# An antibody Fv against a TonB C-terminal domain-containing protein from Kozakia baliensis

Target sequence, possibly one domain of the protein: MAPRIAAPPAPPEKQEKPGCTAPTPTYPASARVMHEQGIAVLALTLAPGGRIQSSSIARSSGYDDLDDAALSIAGHLSCQNTGSEPAQLSLPVNFRLHR

Starting Fv sequence: VH: EVQLQQSGPELVKPGASVKMSCKASGYTFTSKLMHWVKQKPGQGLEWIGYIIPPLDLAKYNEKFKGKATLTSDKSSSTAYMELSSLTSEDSAVYYCARQPSFTYWGQGTLVTVSA VL: DIVMTQSPATLSVTPGDRVSLSCRASQSVKNGLHWYRQKSHESPRLLIKYASVLASGIPSRFSGSGSGSDFTLSINSVEPEDVGVYYCQNSYEEPLTFGSGTKLEIK

Co-folded model of the target and the binder:
Amino acid sequence: MAPRIAAPPAPPEKQEKPGCTAPTPTYPASARVMHEQGIAVLALTLAPGGRIQSSSIARSSGYDDLDDAALSIAGHLSCQNTGSEPAQLSLPVNFRLHR
Amino acid sequence: EVQLQQSGPELVKPGASVKMSCKASGYTFTSKLMHWVKQKPGQGLEWIGYIIPPLDLAKYNEKFKGKATLTSDKSSSTAYMELSSLTSEDSAVYYCARQPSFTYWGQGTLVTVSA
Amino acid sequence: DIVMTQSPATLSVTPGDRVSLSCRASQSVKNGLHWYRQKSHESPRLLIKYASVLASGIPSRFSGSGSGSDFTLSINSVEPEDVGVYYCQNSYEEPLTFGSGTKLEIK
């Protein structure tokens, strides 16, 4: 039985960056009528394992109903964080109207 | 600070018409829809419709077509609602509210239709 | 028209209680659901927008959950100022429709 020599702690492999996949956000009816479009950027804090600890608007789309719709998807995100510390992530949410 | 200031209470006779106003301040009037909501005394809320201020074009709940007429005046940042052919069923408080999640409401206009 | 059904119609509670108010839509409104409180002789006040987003200036004891057709407003420790009628509102599809309300009373 050969003892295994403990390897020095490797620097974390360059793991896949923390990330999220999101459902398509629901376009607010008022935003469709007013032809509002833009990108709301969410600021997310992900616990190890990917649970969302906090979410906020890092950069407004310019429209409060679009920003609110973006925030509303935070509970429906699928996220991963393979690190041992909380991770910060920016998530753009794009609102574009069909022609 | 966003404010929606509505015109004062109206006491009117059946069959008449009434026109009320909602003056907006603290934001760009043409950037948001203005909605109107009815509340009969002691009852819930009914959506009447909205005005699209840049177009002065209204959309109505079907229940209020022919009863309510929504207009706006961009130069005074004011939305208007006219109610026609008044009956006792029209006695209510009428609110203006700014889209979409109605963060801002006017104080209400009480309309009392009394013979 | 999407019918919004609220229950219970009246809820009598003691300050400090945790309460939940139900709102069900007759068809999916996705996240297009807002909650309001109306105190006597006042305009409605927005509490929760898009099912779960706390409106500005609303205390953190309020929260919202749900999506699609089944929604809950929670107050984790009721205070006397919370007395009023609570309305949910469909904002997903026209005509916009409100629930019939839940009256919250302090015992």

The Fv initially sat across two helical stretches of the target. VH covered target S30, V33 and M34 on one and reached the acidic pair D64 and D65 on the other. VL met that second stretch at target D68, L71 and S72, and also touched the loop residues T26 and P28.

Every structure and binding outcome described here was computed, and none was measured. Residues are numbered sequentially along each chain, without an antibody numbering scheme. Each candidate was made from, and compared with, the working design, meaning the best one up to that point.

## The CDR3 loops and VH position 32

Together, VH K32I and VL Y92N probably left the binder holding the target less tightly. VH K32, in CDR-H1, had formed a salt bridge with target D64, whereas the uncharged isoleucine only grazed target S30 and D65. In CDR-L3, asparagine gave up the tyrosine's packing on target T26 and just reached H76.

The pose shifted, adding contacts with target V33, D68 and H76, but VH L33 lost its hold on target V33 and M34, and VH Y50 also left V33. Either replacement could have been responsible, and neither was kept.

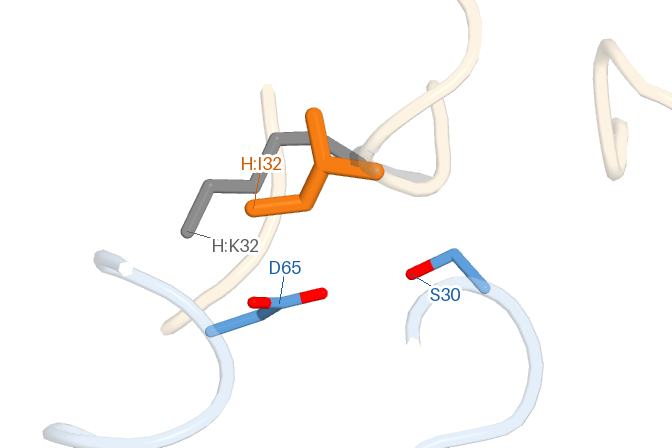
VH K32I near target S30 and D65, with the old binder laid onto the new pose, the old side chain in gray, the new one in orange and target residues in blue. The close-ups each come from a single predicted structure, whose polar contacts are dashed; some don't hold up in repeat predictions, and the text doesn't count them.

VL L96F made the modelled binder stickier toward the target. Leucine at this CDR-L3 position had made no consistent contact, while phenylalanine packed against target A29. Alanine's small side chain leaves room for a large neighbour, and the ring probably filled space that leucine could not. The replacement entered the working design.

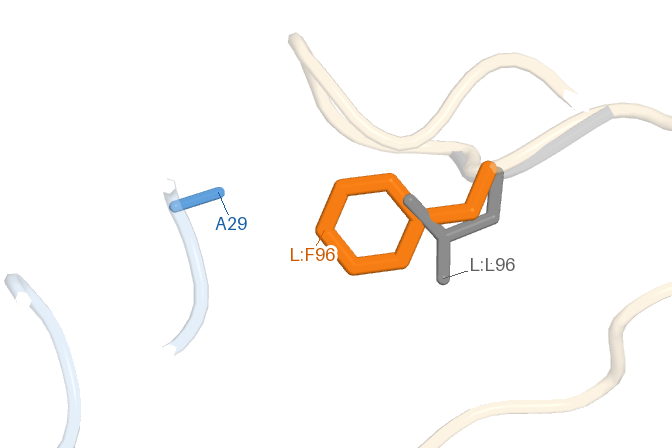
VL L96F beside target A29.

After VH Q99R, the predicted affinity was far lower. The CDR-H3 glutamine had packed against target S30 and hydrogen-bonded to it. Arginine instead formed salt bridges with target D64 and D68, and the Fv took a different pose. The new charge pairs apparently came at the expense of the original fit, so glutamine stayed.

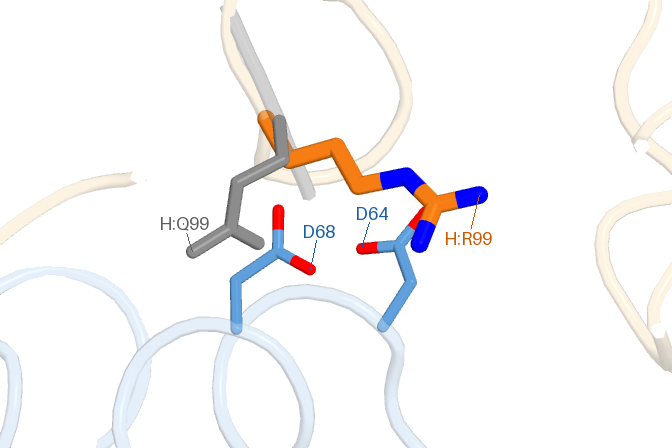
VH Q99R with target D64 and D68, the old binder laid onto the new pose.

Combining VH K32M with the reversion VL F96L sharply lowered predicted binding. No reliable placement of the Fv emerged, so new contacts could not be assigned. Methionine could not supply the charge that had paired with target D64, and leucine removed the ring from target A29. The starting Fv had docked with VL L96, which suggested that losing the lysine contributed. Both replacements were dropped.

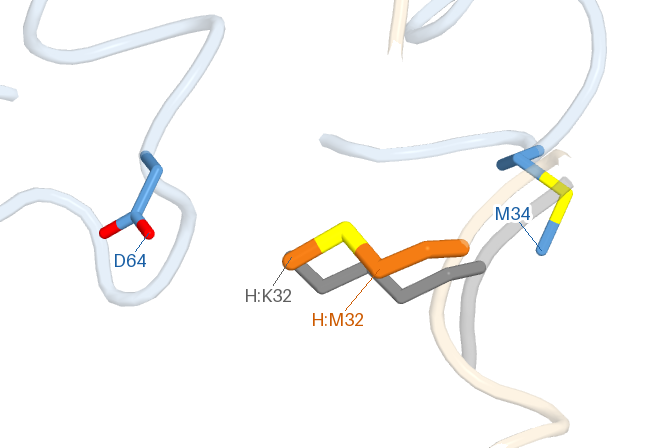
VH K32M with target M34 and D64.

## CDR-L2, CDR-L3 and the adjoining framework

With VL S52N, the modelled binder appeared to hold the target more tightly. The CDR-L2 serine had only brushed target S72, while asparagine hydrogen-bonded to both its side chain and its backbone. The backbone of VL Y50 gained a hydrogen bond to the same serine. The longer amide probably supplied the reach and polar groups this spot needed, and it was carried forward.

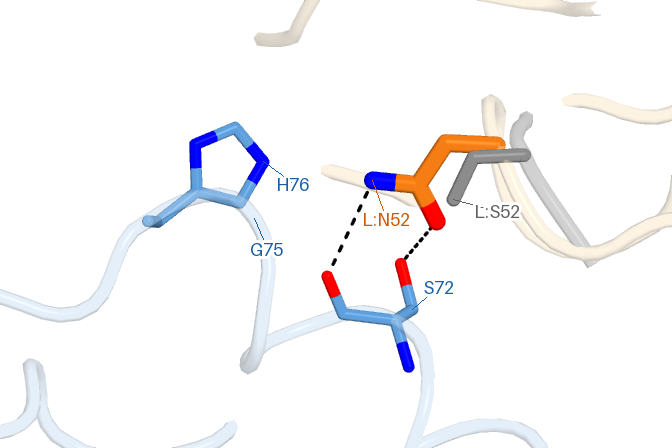
VL S52N near target S72, G75 and H76.

The VL Y92F variant brought no predicted gain or loss. Phenylalanine packed against target T26 as tyrosine had, suggesting that the ring made this contact and the hydroxyl was dispensable. VL N52 also picked up some packing on target S72, without evident benefit. The working design retained tyrosine.

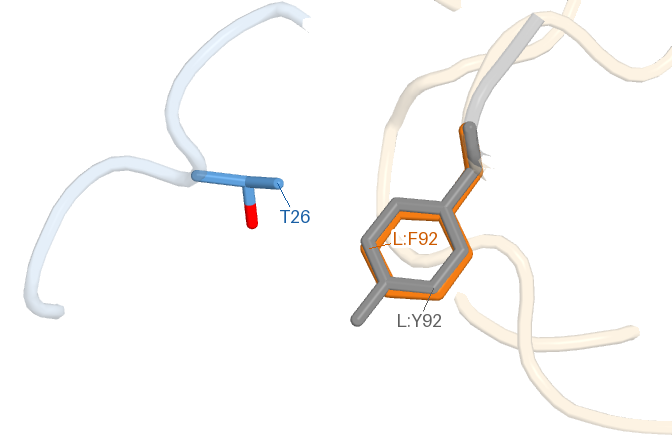
VL Y92F beside target T26.

VL S91T probably left the binder holding the target about as tightly as before. Serine and threonine both lay at the fringe of target A29, so the added methyl group apparently found little to cover. The extra packing of VL N52 on target S72 recurred, and serine was retained.

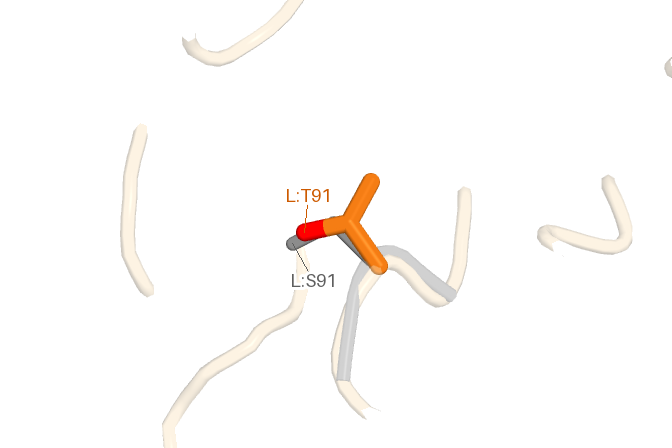
VL S91T, with no target residue close enough to be drawn.

VL K49R made the modelled binder less sticky toward the target. At this framework position just before CDR-L2, arginine preserved both the packing and the salt bridge with target D68. However, the hydrogen bonds from the VL Y50 backbone and from VL N52 to the target S72 side chain were lost. The bulkier guanidinium group may have displaced the adjoining loop even though the charge was conserved. Lysine stayed.

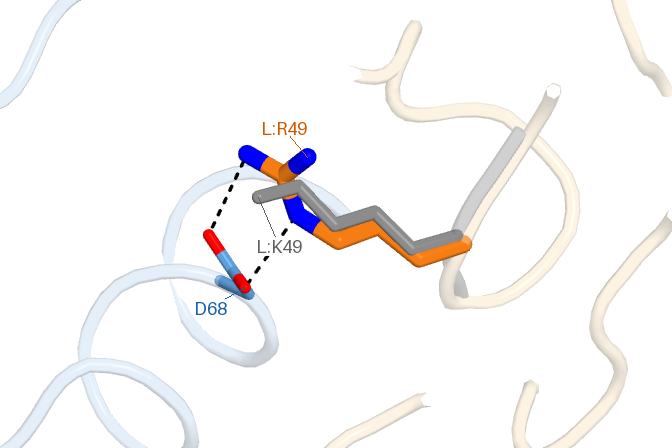
VL K49R with target D68.

## The CDR1 loops and other positions in VL

After VH S31R, the predicted affinity was about the same. Like serine, arginine at this CDR-H1 position made only glancing contact with target M34 and E36, and it formed no salt bridge with the glutamate. VL N52 again packed on target S72. The replacement was not adopted.

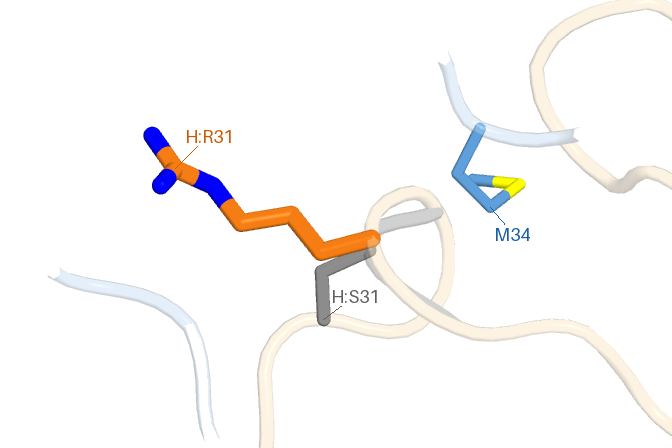
VH S31R near target M34.

Pairing VL S91M with VL F96L greatly lowered predicted binding. Methionine engaged target A29 no more than serine had, while leucine gave up the ring's packing there. The salt bridge between VH K32 and target D64 also disappeared. The result fitted the earlier benefit of phenylalanine, although methionine may have added a cost of its own. Neither replacement was kept.

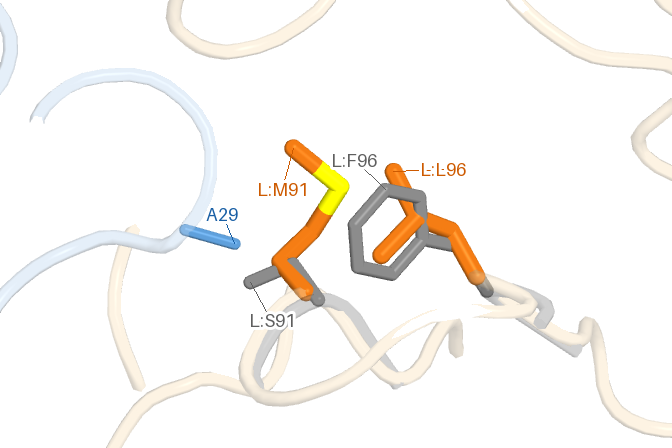
VL S91M and VL F96L near target A29.

With VH L33Y, the modelled binder appeared to hold the target far less tightly. Leucine in CDR-H1 had nestled against target S30, V33 and M34, a largely nonpolar patch suited to an aliphatic side chain. With tyrosine, the complex could not be placed with confidence. The larger, rigid ring may not have fitted, though no contacts were available to confirm this. Leucine remained.

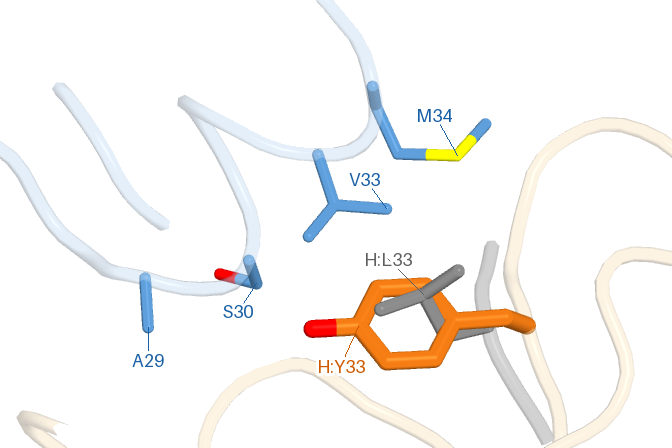
VH L33Y with target A29, S30, V33 and M34.

The variant combining VH S31D and VL Y50I was predicted to bind worse and was dropped. Aspartate stayed at the margin of target M34 and E36. In CDR-L2, tyrosine had packed on target P28 and D68, while isoleucine packed on D68, A69 and S72 and kept the backbone hydrogen bond to S72. Losing the ring against the proline was a plausible cause, but so was placing a negative charge near target E36.

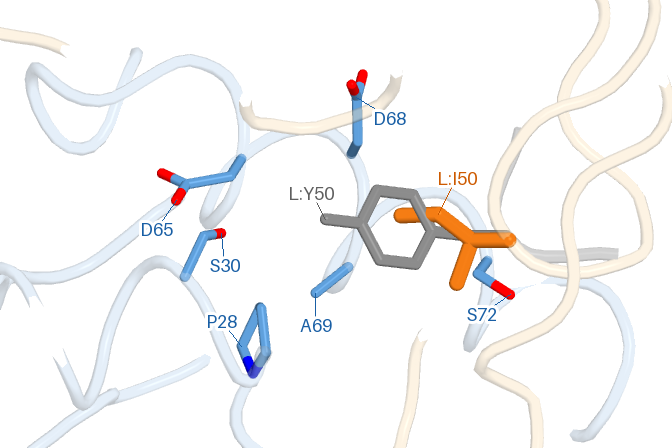
VL Y50I with target P28, S30, D65, D68, A69 and S72.

VH S31N probably left the strength of binding unchanged. Asparagine skimmed target M34 and E36 just as serine had. Together with the arginine result, this suggested a peripheral position with little to offer. The working design kept serine.

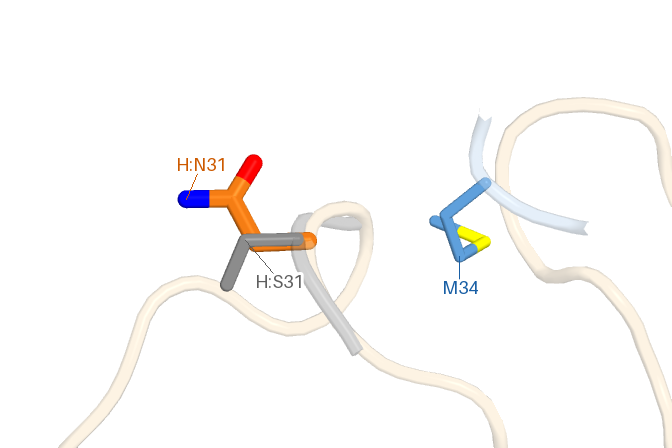
VH S31N near target M34.

Together, VL N31L and VL G32Q made the modelled binder stickier toward the target. In CDR-L1, leucine traded asparagine's hydrogen bond to target S72 for packing across S72, I73 and H76. Glycine had made no lasting contact, whereas glutamine packed on target T26 and hydrogen-bonded to its backbone. VL Y50 also gained packing on target A69, and VL N52 on target S72.

The pair plausibly helped by covering more of the helix while fastening the target loop, but their separate contributions were not resolved. Both joined the working design.

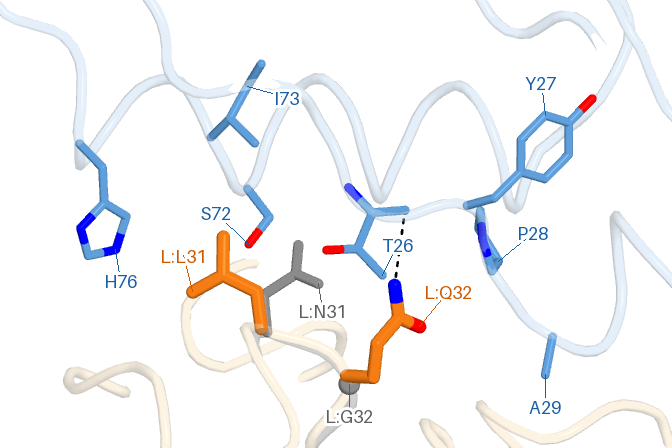
VL N31L and VL G32Q with target T26, Y27, P28, A29, S72, I73 and H76.

After VL L31Y, the predicted affinity was lower. Tyrosine kept the contact with target H76 but lost those with S72 and I73. Branched leucine apparently followed the helix surface better than a long, flat ring, and it was retained.

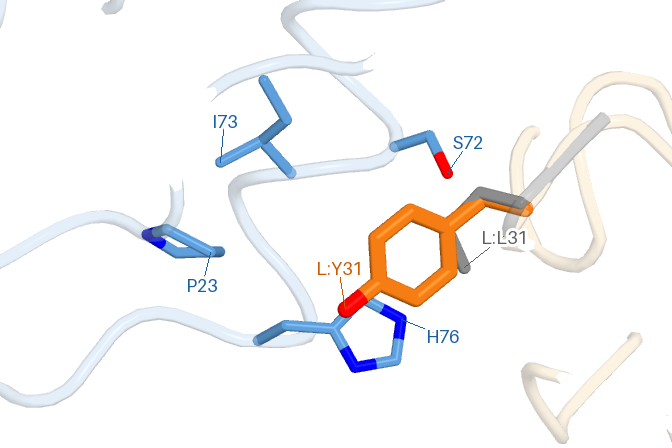
VL L31Y with target P23, S72, I73 and H76.

## The whole interface

The best design overall carried VL N31L, G32Q, S52N and L96F, with VH unchanged. It was predicted to bind far better than the starting Fv, and its interface was modelled with confidence.

Final Fv sequence: VH: EVQLQQSGPELVKPGASVKMSCKASGYTFTSKLMHWVKQKPGQGLEWIGYIIPPLDLAKYNEKFKGKATLTSDKSSSTAYMELSSLTSEDSAVYYCARQPSFTYWGQGTLVTVSA VL: DIVMTQSPATLSVTPGDRVSLSCRASQSVKLQLHWYRQKSHESPRLLIKYANVLASGIPSRFSGSGSGSDFTLSINSVEPEDVGVYYCQNSYEEPFTFGSGTKLEIK

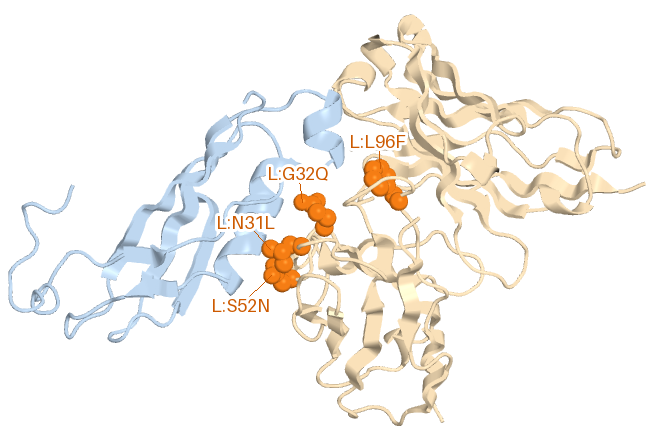
The whole final complex, with the target in pale blue, the binder in pale orange and the side chains that differ from the start as orange spheres.

The predictions favored leucine at VH 33 on the target's S30, V33 and M34 patch, flanked by VH Y50, I52 and P54. They also favored lysines at VH 32 and VL 49 facing target D64 and D68, although the VH lysine was only ever replaced alongside another change.

In VL, the models preferred phenylalanine at 96 over target A29 and asparagine at 52 to hydrogen-bond with target S72. Leucine at VL 31 against target S72, I73 and H76 was favored in combination with glutamine at VL 32 against the target T26 backbone. Either tyrosine or phenylalanine served at VL 92, and the evidence for keeping the VL Y50 ring on target P28 was suggestive only.

The predictions argued against tyrosine at VH 33 or VL 31, and against arginine at VH 99 or VL 49, even though both arginines formed salt bridges. The single replacements tried at the peripheral positions VH 31 and VL 91 offered no predicted gain.